# Sequence edits to a nanobody against an HTH arsR-type domain-containing protein

The target is an HTH arsR-type domain-containing protein.

Target sequence: MTTATPAAGSRDLPHPVREDIRLEAVLHALSDPMRLQIVRELAAERTELTCSQFVLPVTKSTSTHHFRVLREAGVIRQCYRGTAKMNGLRRDDLDDLFPGLLDALLAAAARQAARLGG

Starting nanobody, numbered sequentially along the chain: QLQLQESGPGLVKPSETLSLTCTVSGGSVDNDLYVWGWIRQPPGKGLEWIGHINYLGKSRYNPSLENRVTISVDTSKNQFSLKLSSVTAADTAVYYCARGHWLGTPASFLSGGYRGQGTLVTVSS

Co-folded model of the target and the binder:
């Protein structure tokens, strides 16, 4: 029996395919302190997080903008698990396209956060 | 200079709610640079991060506790609070309130920064 599943993809958000991810777009997306912190927390957790699990000093609407910028650059994947929108790093894609970049950025960001905020 | 002081009952019965307040002086909870958190140390164990909240009321909790924890902030009183529901003997610990930087991580609360003297809360019949 062929079943027509309700269009789960109707809740999917647009993401660039791996081949369309551009280095300069990734660097631009990471050049903001809010977006850099989002990426640091995703890397530290090694899992997916909801938007509400980030405690940023900005409004919800501003946070939503930052997640969109990261998604459209190909840095994060947003997907639904049930009713929850989850955020995860596209680490496999980024490591394949730009070997060593994400790890170096994360190390530098950790040193900066320790210097600026302890 | 910044000071944080925990207050609340030192004895809580099992199944009830543990409630603590942290009063901040020499600084303001209404400050976008910082987050305000709770940590605890059970007897003979290491420090455990419970959760934290920022001036906008956004909070994040330790996944192991998140279904029982509420952290609130009251900027008008320069205070923030912890409620931990359905307590058991395992929740007996010294509880500390602490200030962290918004750039920090939960681990940052455990390794330093500004924290209060701590208050022992015993869960016992």
């Amino acid at each position: 029996m062929t079943t027509a599943t309700p269009a789960a993809g109707s809740r999917d958000l647009p993401h660039p395919v791996r081949e369309d991810i551009r280095l300069e777009a990734v660097l631009h997306a990471l050049s903001d302190p809010m977006r850099l912190q989002i990426v640091r927390e995703l890397a530290a957790e090694r899992t997916e997080l909801t938007c509400s699990q980030f405690v940023l000093p900005v409004t919800k609407s501003t946070s939503t903008h930052h997640f969109r910028v990261l998604r459209e650059a190909g840095v994060i994947r947003q997907c639904y698990r049930g009713t929850a929108k989850m955020n995860g790093l596209r680490r496999d894609d980024l490591d394949d396209l730009f070997p060593g970049l994400l790890d170096a950025l994360l190390a530098a960001a950790a040193r900066q956060a320790a210097r600026l905020g302890g | 200079q910044l000071q944080l002081q925990e207050s609340g009952p030192g004895l809580v019965k099992p199944s009830e709610t543990l409630s603590l307040t942290c009063t901040v002086s020499g600084g303001s909870v209404d400050n976008d640079l910082y987050v305000w958190g709770w940590i605890r140390q059970p007897p003979g164990k290491g420090l455990e991060w419970i959760g934290h909240i920022n001036y906008l009321g956004k909070s994040r909790y330790n996944p192991s506790l998140e279904n029982r924890v509420t952290i609130s902030v009251d900027t008008s009183k320069n205070q923030f609070s912890l409620k931990l529901s359905s307590v058991t003997a395992a929740d007996t610990a010294v509880y500390y309130c602490a200030r962290g930087h918004w750039l920090g991580t939960p681990a940052s609360f455990l390794s330093g920064g500004y924290r209060g003297q701590g208050t022992l809360v015993t869960v016992s019949s």

All structures and outcomes here are computed predictions, not laboratory measurements.

(1) The first candidate is D32->W/K58->M/W102->H. Binder W102, in CDR3, rests against target P33, M34, Q37, L56 and P57, while D32 (CDR1) and K58 (CDR2) only graze the target. The variant is predicted to associate far less readily than the parent sequence, which is retained. No reliable pose emerges. Loss of the broad indole ring is a plausible cause, although the other edits may contribute.

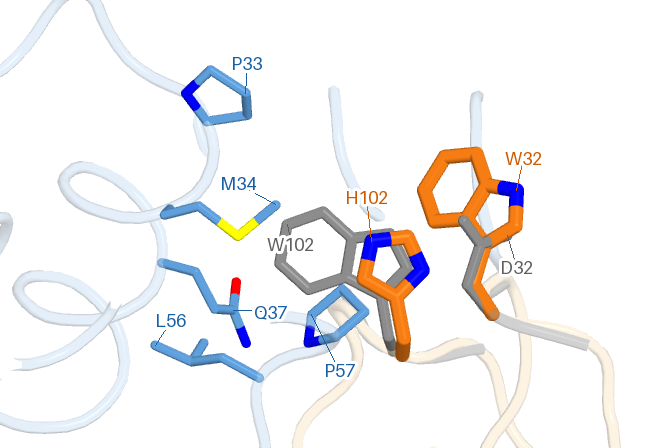
W102->H and D32->W near target P33, M34, Q37, L56 and P57, with old side chains gray, new ones orange and target residues blue. In every panel, a dashed line is a polar contact in that particular model; the discussion ignores those that don't recur across predictions.

(2) Y55->I/L56->F/W102->V changes the same tryptophan and two CDR2 residues. Binder Y55 lies against target P57 and hydrogen-bonds to its backbone, and binder L56 contacts target V58. The edits are predicted to reduce affinity greatly and are dropped. The binder cannot be placed with confidence, perhaps because branched aliphatic side chains cover the target proline less well than aromatic rings.

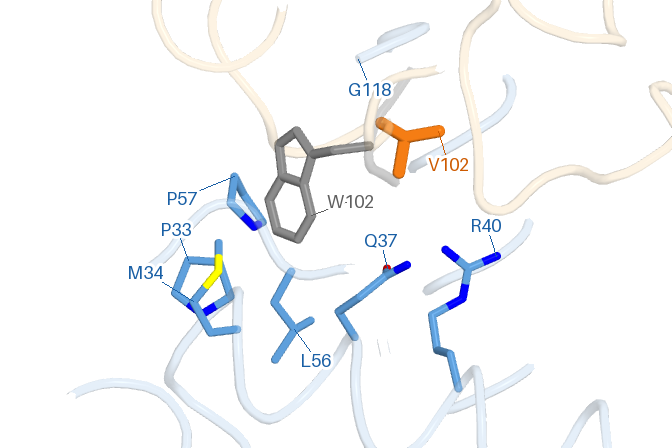
W102->V with target P33, M34, Q37, L56 and P57.

(3) K58->L/S59->Y/S108->T alters peripheral positions. In CDR2, K58 skims target V55, L56, V58, K60 and S63, and S59 skims target S52 and V55; S108, in CDR3, has no stable contact. This candidate is modelled as a much weaker binder and is discarded. Its pose is uncertain, and the slight original contacts do not explain the loss.

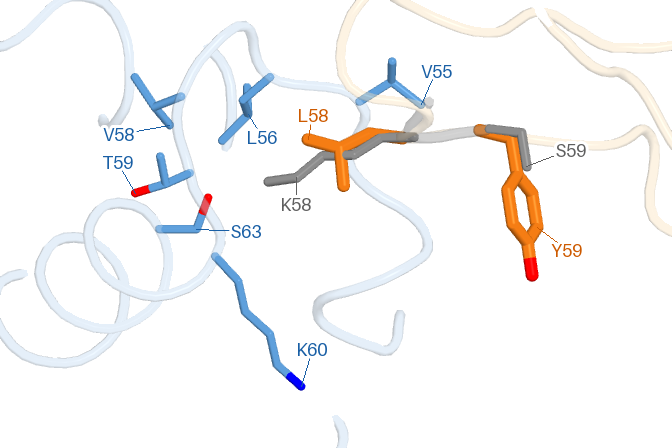
K58->L and S59->Y with target V55, L56, V58, T59, K60 and S63.

(4) W102->L/L103->W/G104->S rewrites a stretch of CDR3. Beside the tryptophan, the binder L103 backbone hydrogen-bonds to target Q37 and R40, and the binder G104 backbone to target Q37. Predicted binding deteriorates sharply, so the parent sequence stands. No dependable pose is found. A tryptophan one position along apparently cannot replace W102 in this setting, and losing glycine may also strain the loop.

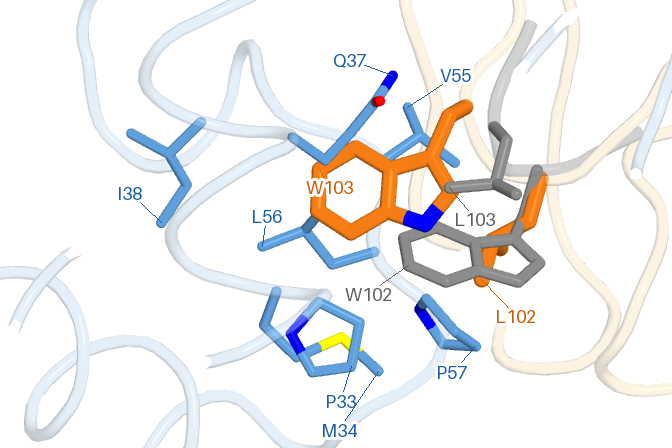
L103->W and W102->L with target P33, M34, Q37, I38, V55, L56 and P57.

(5) K58->N/G100->R replaces the lightly touching CDR2 lysine and a CDR3 glycine with no persistent contact. The variant is expected to associate more readily and becomes the parent sequence. Binder N58 still only grazes the target, and R100 stays out of steady contact. Elsewhere, binder R60 meets target Q53, binder L103 meets target A113, and the binder W102 backbone bonds to target Q37. The benefit may therefore be indirect, and neither edit can be credited alone.

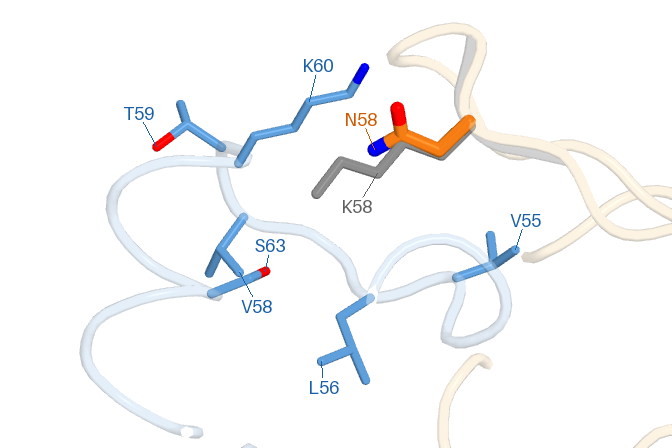
K58->N with target V55, L56, V58, T59, K60 and S63.

(6) F109->L/S111->L changes two CDR3 residues that do not consistently reach the target. The pair is predicted to preserve affinity and is not carried forward. Neither leucine forms a stable contact, which may explain the tolerance.

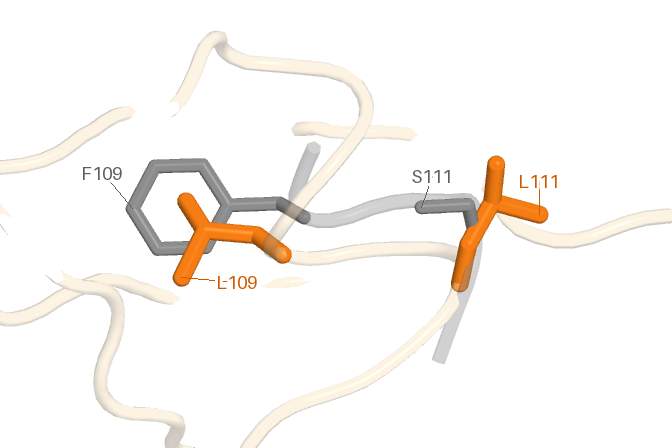
F109->L and S111->L, with no target residue close enough to draw.

(7) In D32->S/G113->F, the binder aspartate brushes target P57, and the CDR3 glycine has no lasting contact. The candidate is modelled as an about equally effective binder, leaving the parent sequence unchanged. Binder S32 keeps the faint contact and F113 adds none, suggesting that the charge at position 32 matters little.

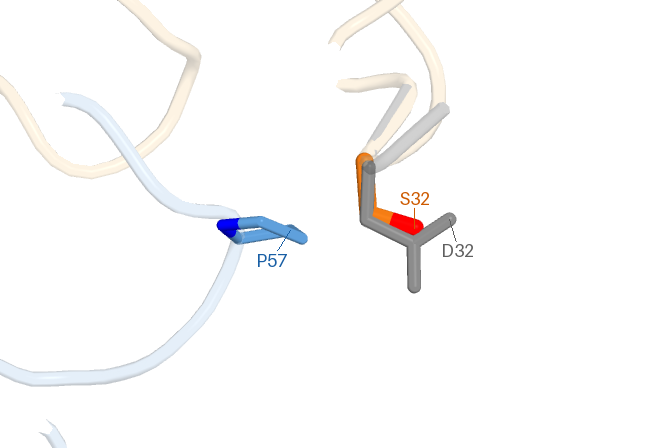
D32->S beside target P57.

(8) R100->H/F109->P edits two CDR3 positions without steady target contacts. Computed binding deteriorates, and the edits are dropped. Neither new residue engages the target, yet binder R60 loses target Q53, while binder N58 and P106 gain packing against target V55 and E41, respectively. The restricted proline backbone or the loss of arginine may reshape CDR3.

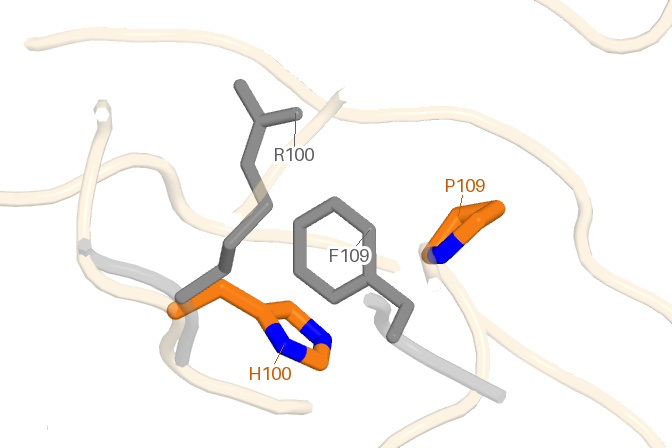
R100->H and F109->P, with no target residue in drawing range.

(9) N54->M/L56->F lies in CDR2. Binder N54 contacts target V55 and hydrogen-bonds to the backbone of target L56, while binder L56 sits against target V58. The variant is predicted to associate far less readily and is discarded. It has no reliable pose. Methionine cannot reproduce the amide's hydrogen bonding, but phenylalanine, also present in candidate 2, could equally be responsible.

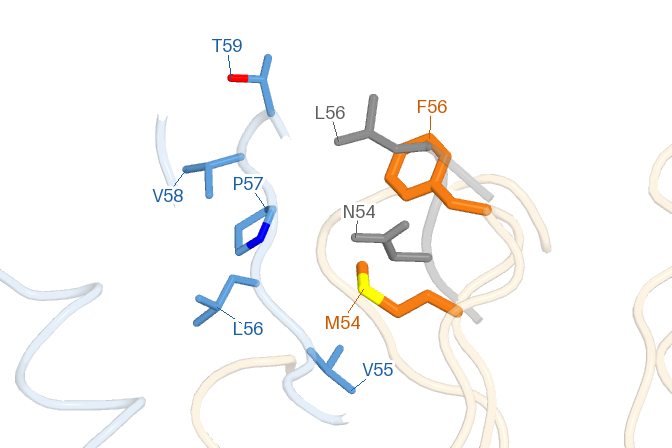
N54->M and L56->F with target V55 through T59.

(10) D32->S/Y55->F concerns target P57, which the binder aspartate brushes and the tyrosine ring covers. The edits are predicted to preserve affinity, and the parent sequence is retained. Binder S32 and F55 keep those contacts, suggesting that the ring matters more than its hydroxyl in this background.

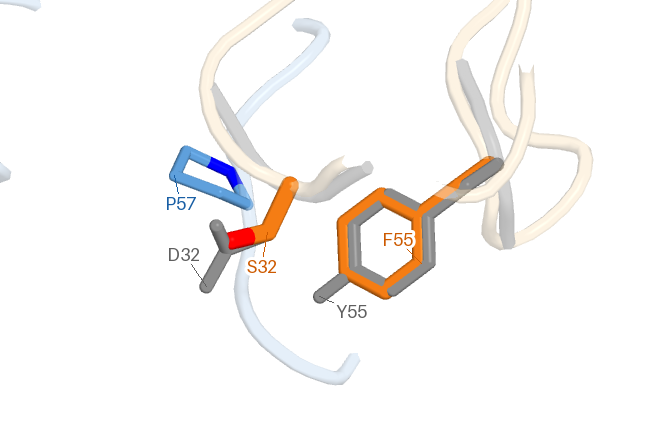
Y55->F and D32->S beside target P57.

(11) F109->L/G113->F combines edits from candidates 6 and 7, at CDR3 positions lacking stable contacts. The combination is modelled as a stronger binder and becomes the parent sequence. Both residues remain off the interface. Binder N58 gains a hydrogen bond to the target V58 backbone and binder P106 settles against target R40 and E41, although the binder W102 backbone loses its bond to target Q37. Since neither edit helps in its earlier pairing, they may act jointly on loop shape.

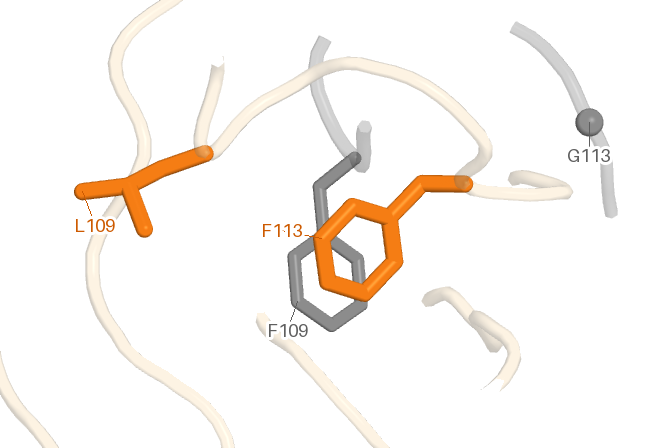
F109->L and G113->F, with no target residue near enough to show.

(12) D32->Y/R60->L replaces the binder aspartate near target P57 and a CDR2 arginine that forms a salt bridge with target E45 and contacts target Q53. Predicted binding remains comparable, and the edits are not adopted. Binder L60 keeps the packing without the salt bridge. Binder Y32 now rests on target P57, whose backbone bonds to binder Y55. Either the salt bridge contributes little or these gains offset its loss.

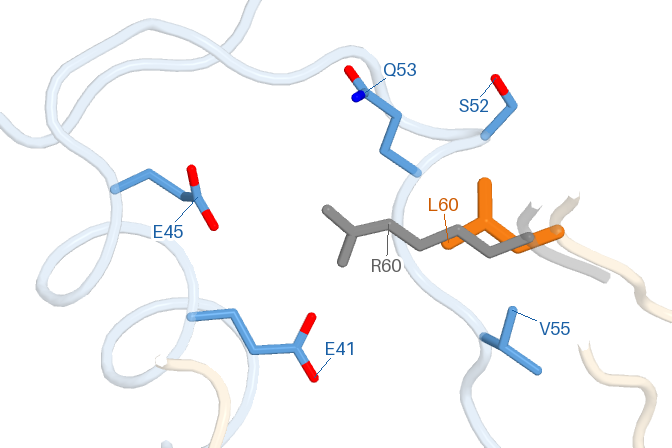
R60->L with target E41, E45, S52, Q53 and V55.

(13) In D32->S/P106->L/S111->L, the CDR3 proline lies against target R40 and E41, the aspartate grazes target P57, and binder S111 has no steady partner. The variant is expected to associate more readily and becomes the parent sequence. Binder L106 only skims target E45, and contacts at the other edited positions are unchanged. However, binder V35 now meets target V55, binder Y55 bonds to the target P57 backbone, and the binder W102 backbone regains target Q37. Removing proline may let the loops seat better, though that edit is not tested alone.

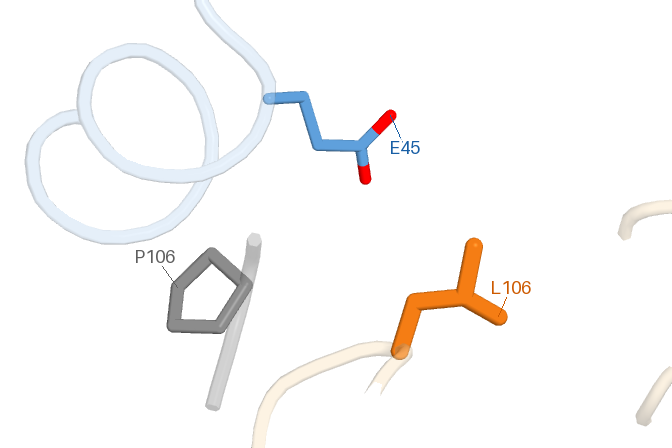
P106->L beside target E45.

(14) V35->M/G104->Q/T105->E changes the CDR1 valine on target V55, the CDR3 glycine bonded to target Q37, and a threonine grazing target R40 and A44. The edits are predicted to reduce affinity greatly and are dropped. Binder M35 keeps its contact, but Q104 leaves target Q37 to pack and hydrogen-bond at target G117, and binder L103 loses target L116. The loop may need glycine's flexibility, and the new glutamate may be unfavorable near target E41 and E45.

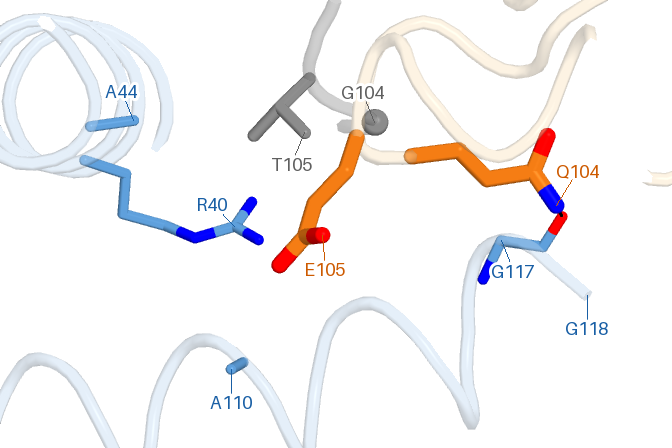
G104->Q and T105->E with target R40, A44, A110, G117 and G118.

(15) Y55->I/W102->F replaces both binder aromatics that rest on target P57. The candidate is modelled as a weaker binder and is not kept. Binder I55 has no stable contact. Binder F102 retains target M34, P57 and the backbone bond to Q37, but no longer packs against target P33, Q37 or L56. New contacts from binder L33 and N58 apparently do not make up for the reduced aromatic surface.

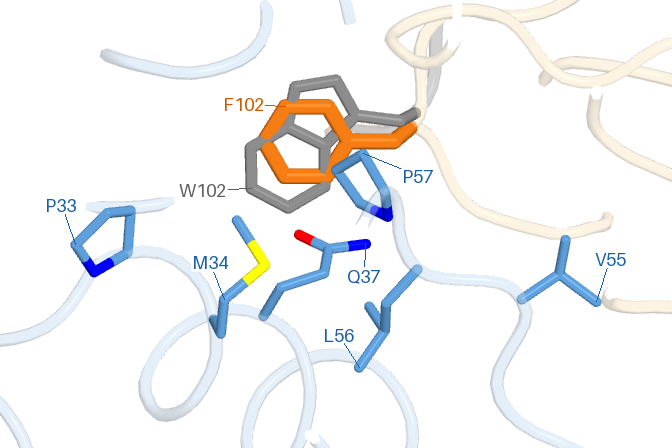
W102->F with target P33, M34, Q37, V55, L56 and P57.

(16) L106->I/G112->S changes a CDR3 leucine that skims target E45 and a glycine without lasting contact. Computed binding remains comparable, and the parent sequence stands. Contacts at both positions are unchanged, consistent with a tolerant periphery, although binder N58 loses its bond to the target V58 backbone.

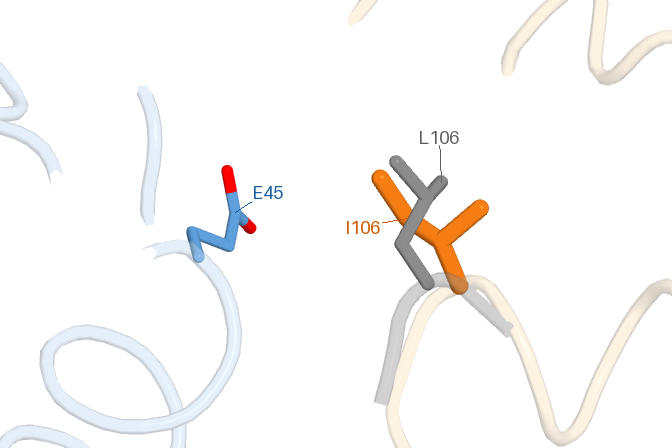
L106->I beside target E45.

The best design overall is candidate 13, which carries D32->S/K58->N/G100->R/P106->L/F109->L/S111->L/G113->F. It is predicted to bind far better than the starting nanobody, and its interface is modelled with confidence.

Final sequence: QLQLQESGPGLVKPSETLSLTCTVSGGSVDNSLYVWGWIRQPPGKGLEWIGHINYLGNSRYNPSLENRVTISVDTSKNQFSLKLSSVTAADTAVYYCARRHWLGTLASLLLGFYRGQGTLVTVSS

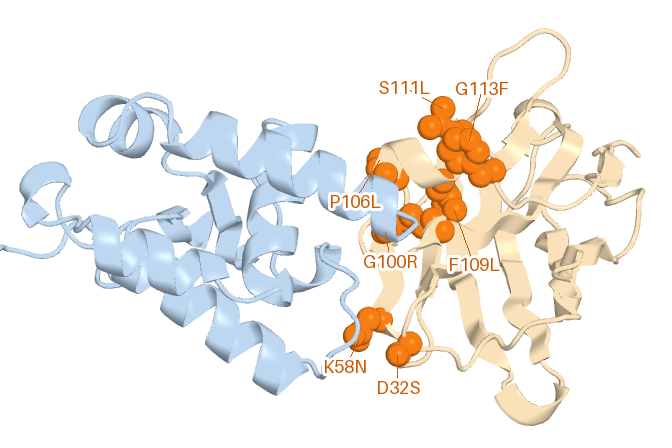
The final complex, with the target pale blue, the binder pale orange and side chains that differ from the start as orange spheres.

The predictions favor a binder that holds the target's P33 to R40 helical stretch with CDR3 and its V55 to V58 loop mainly with CDR2. In CDR3, they favor tryptophan at 102, broad enough to span both surfaces, followed by L103 and a flexible G104, whose backbones bond to target R40 and Q37. Binder H101 and L103 also engage the target's C-terminal end. In CDR2, they favor an aromatic ring at 55 against target P57, small amides at 54 and 58 that bond to the target loop's backbone, and leucine at 56 against target V58. Binder V35 and H52 cover target V55, and binder R60 pairs with target E45, though that charge may be replaceable.

The edits to avoid, each seen only in combination, are smaller residues at binder position 102, replacement of G104, isoleucine at 55, and bulkier residues at 54 and 56. K58->L/S59->Y/S108->T and R100->H/F109->P are also disfavored. The predicted gains come from combined edits at the margin of the interface or outside it, which leave the central residues intact.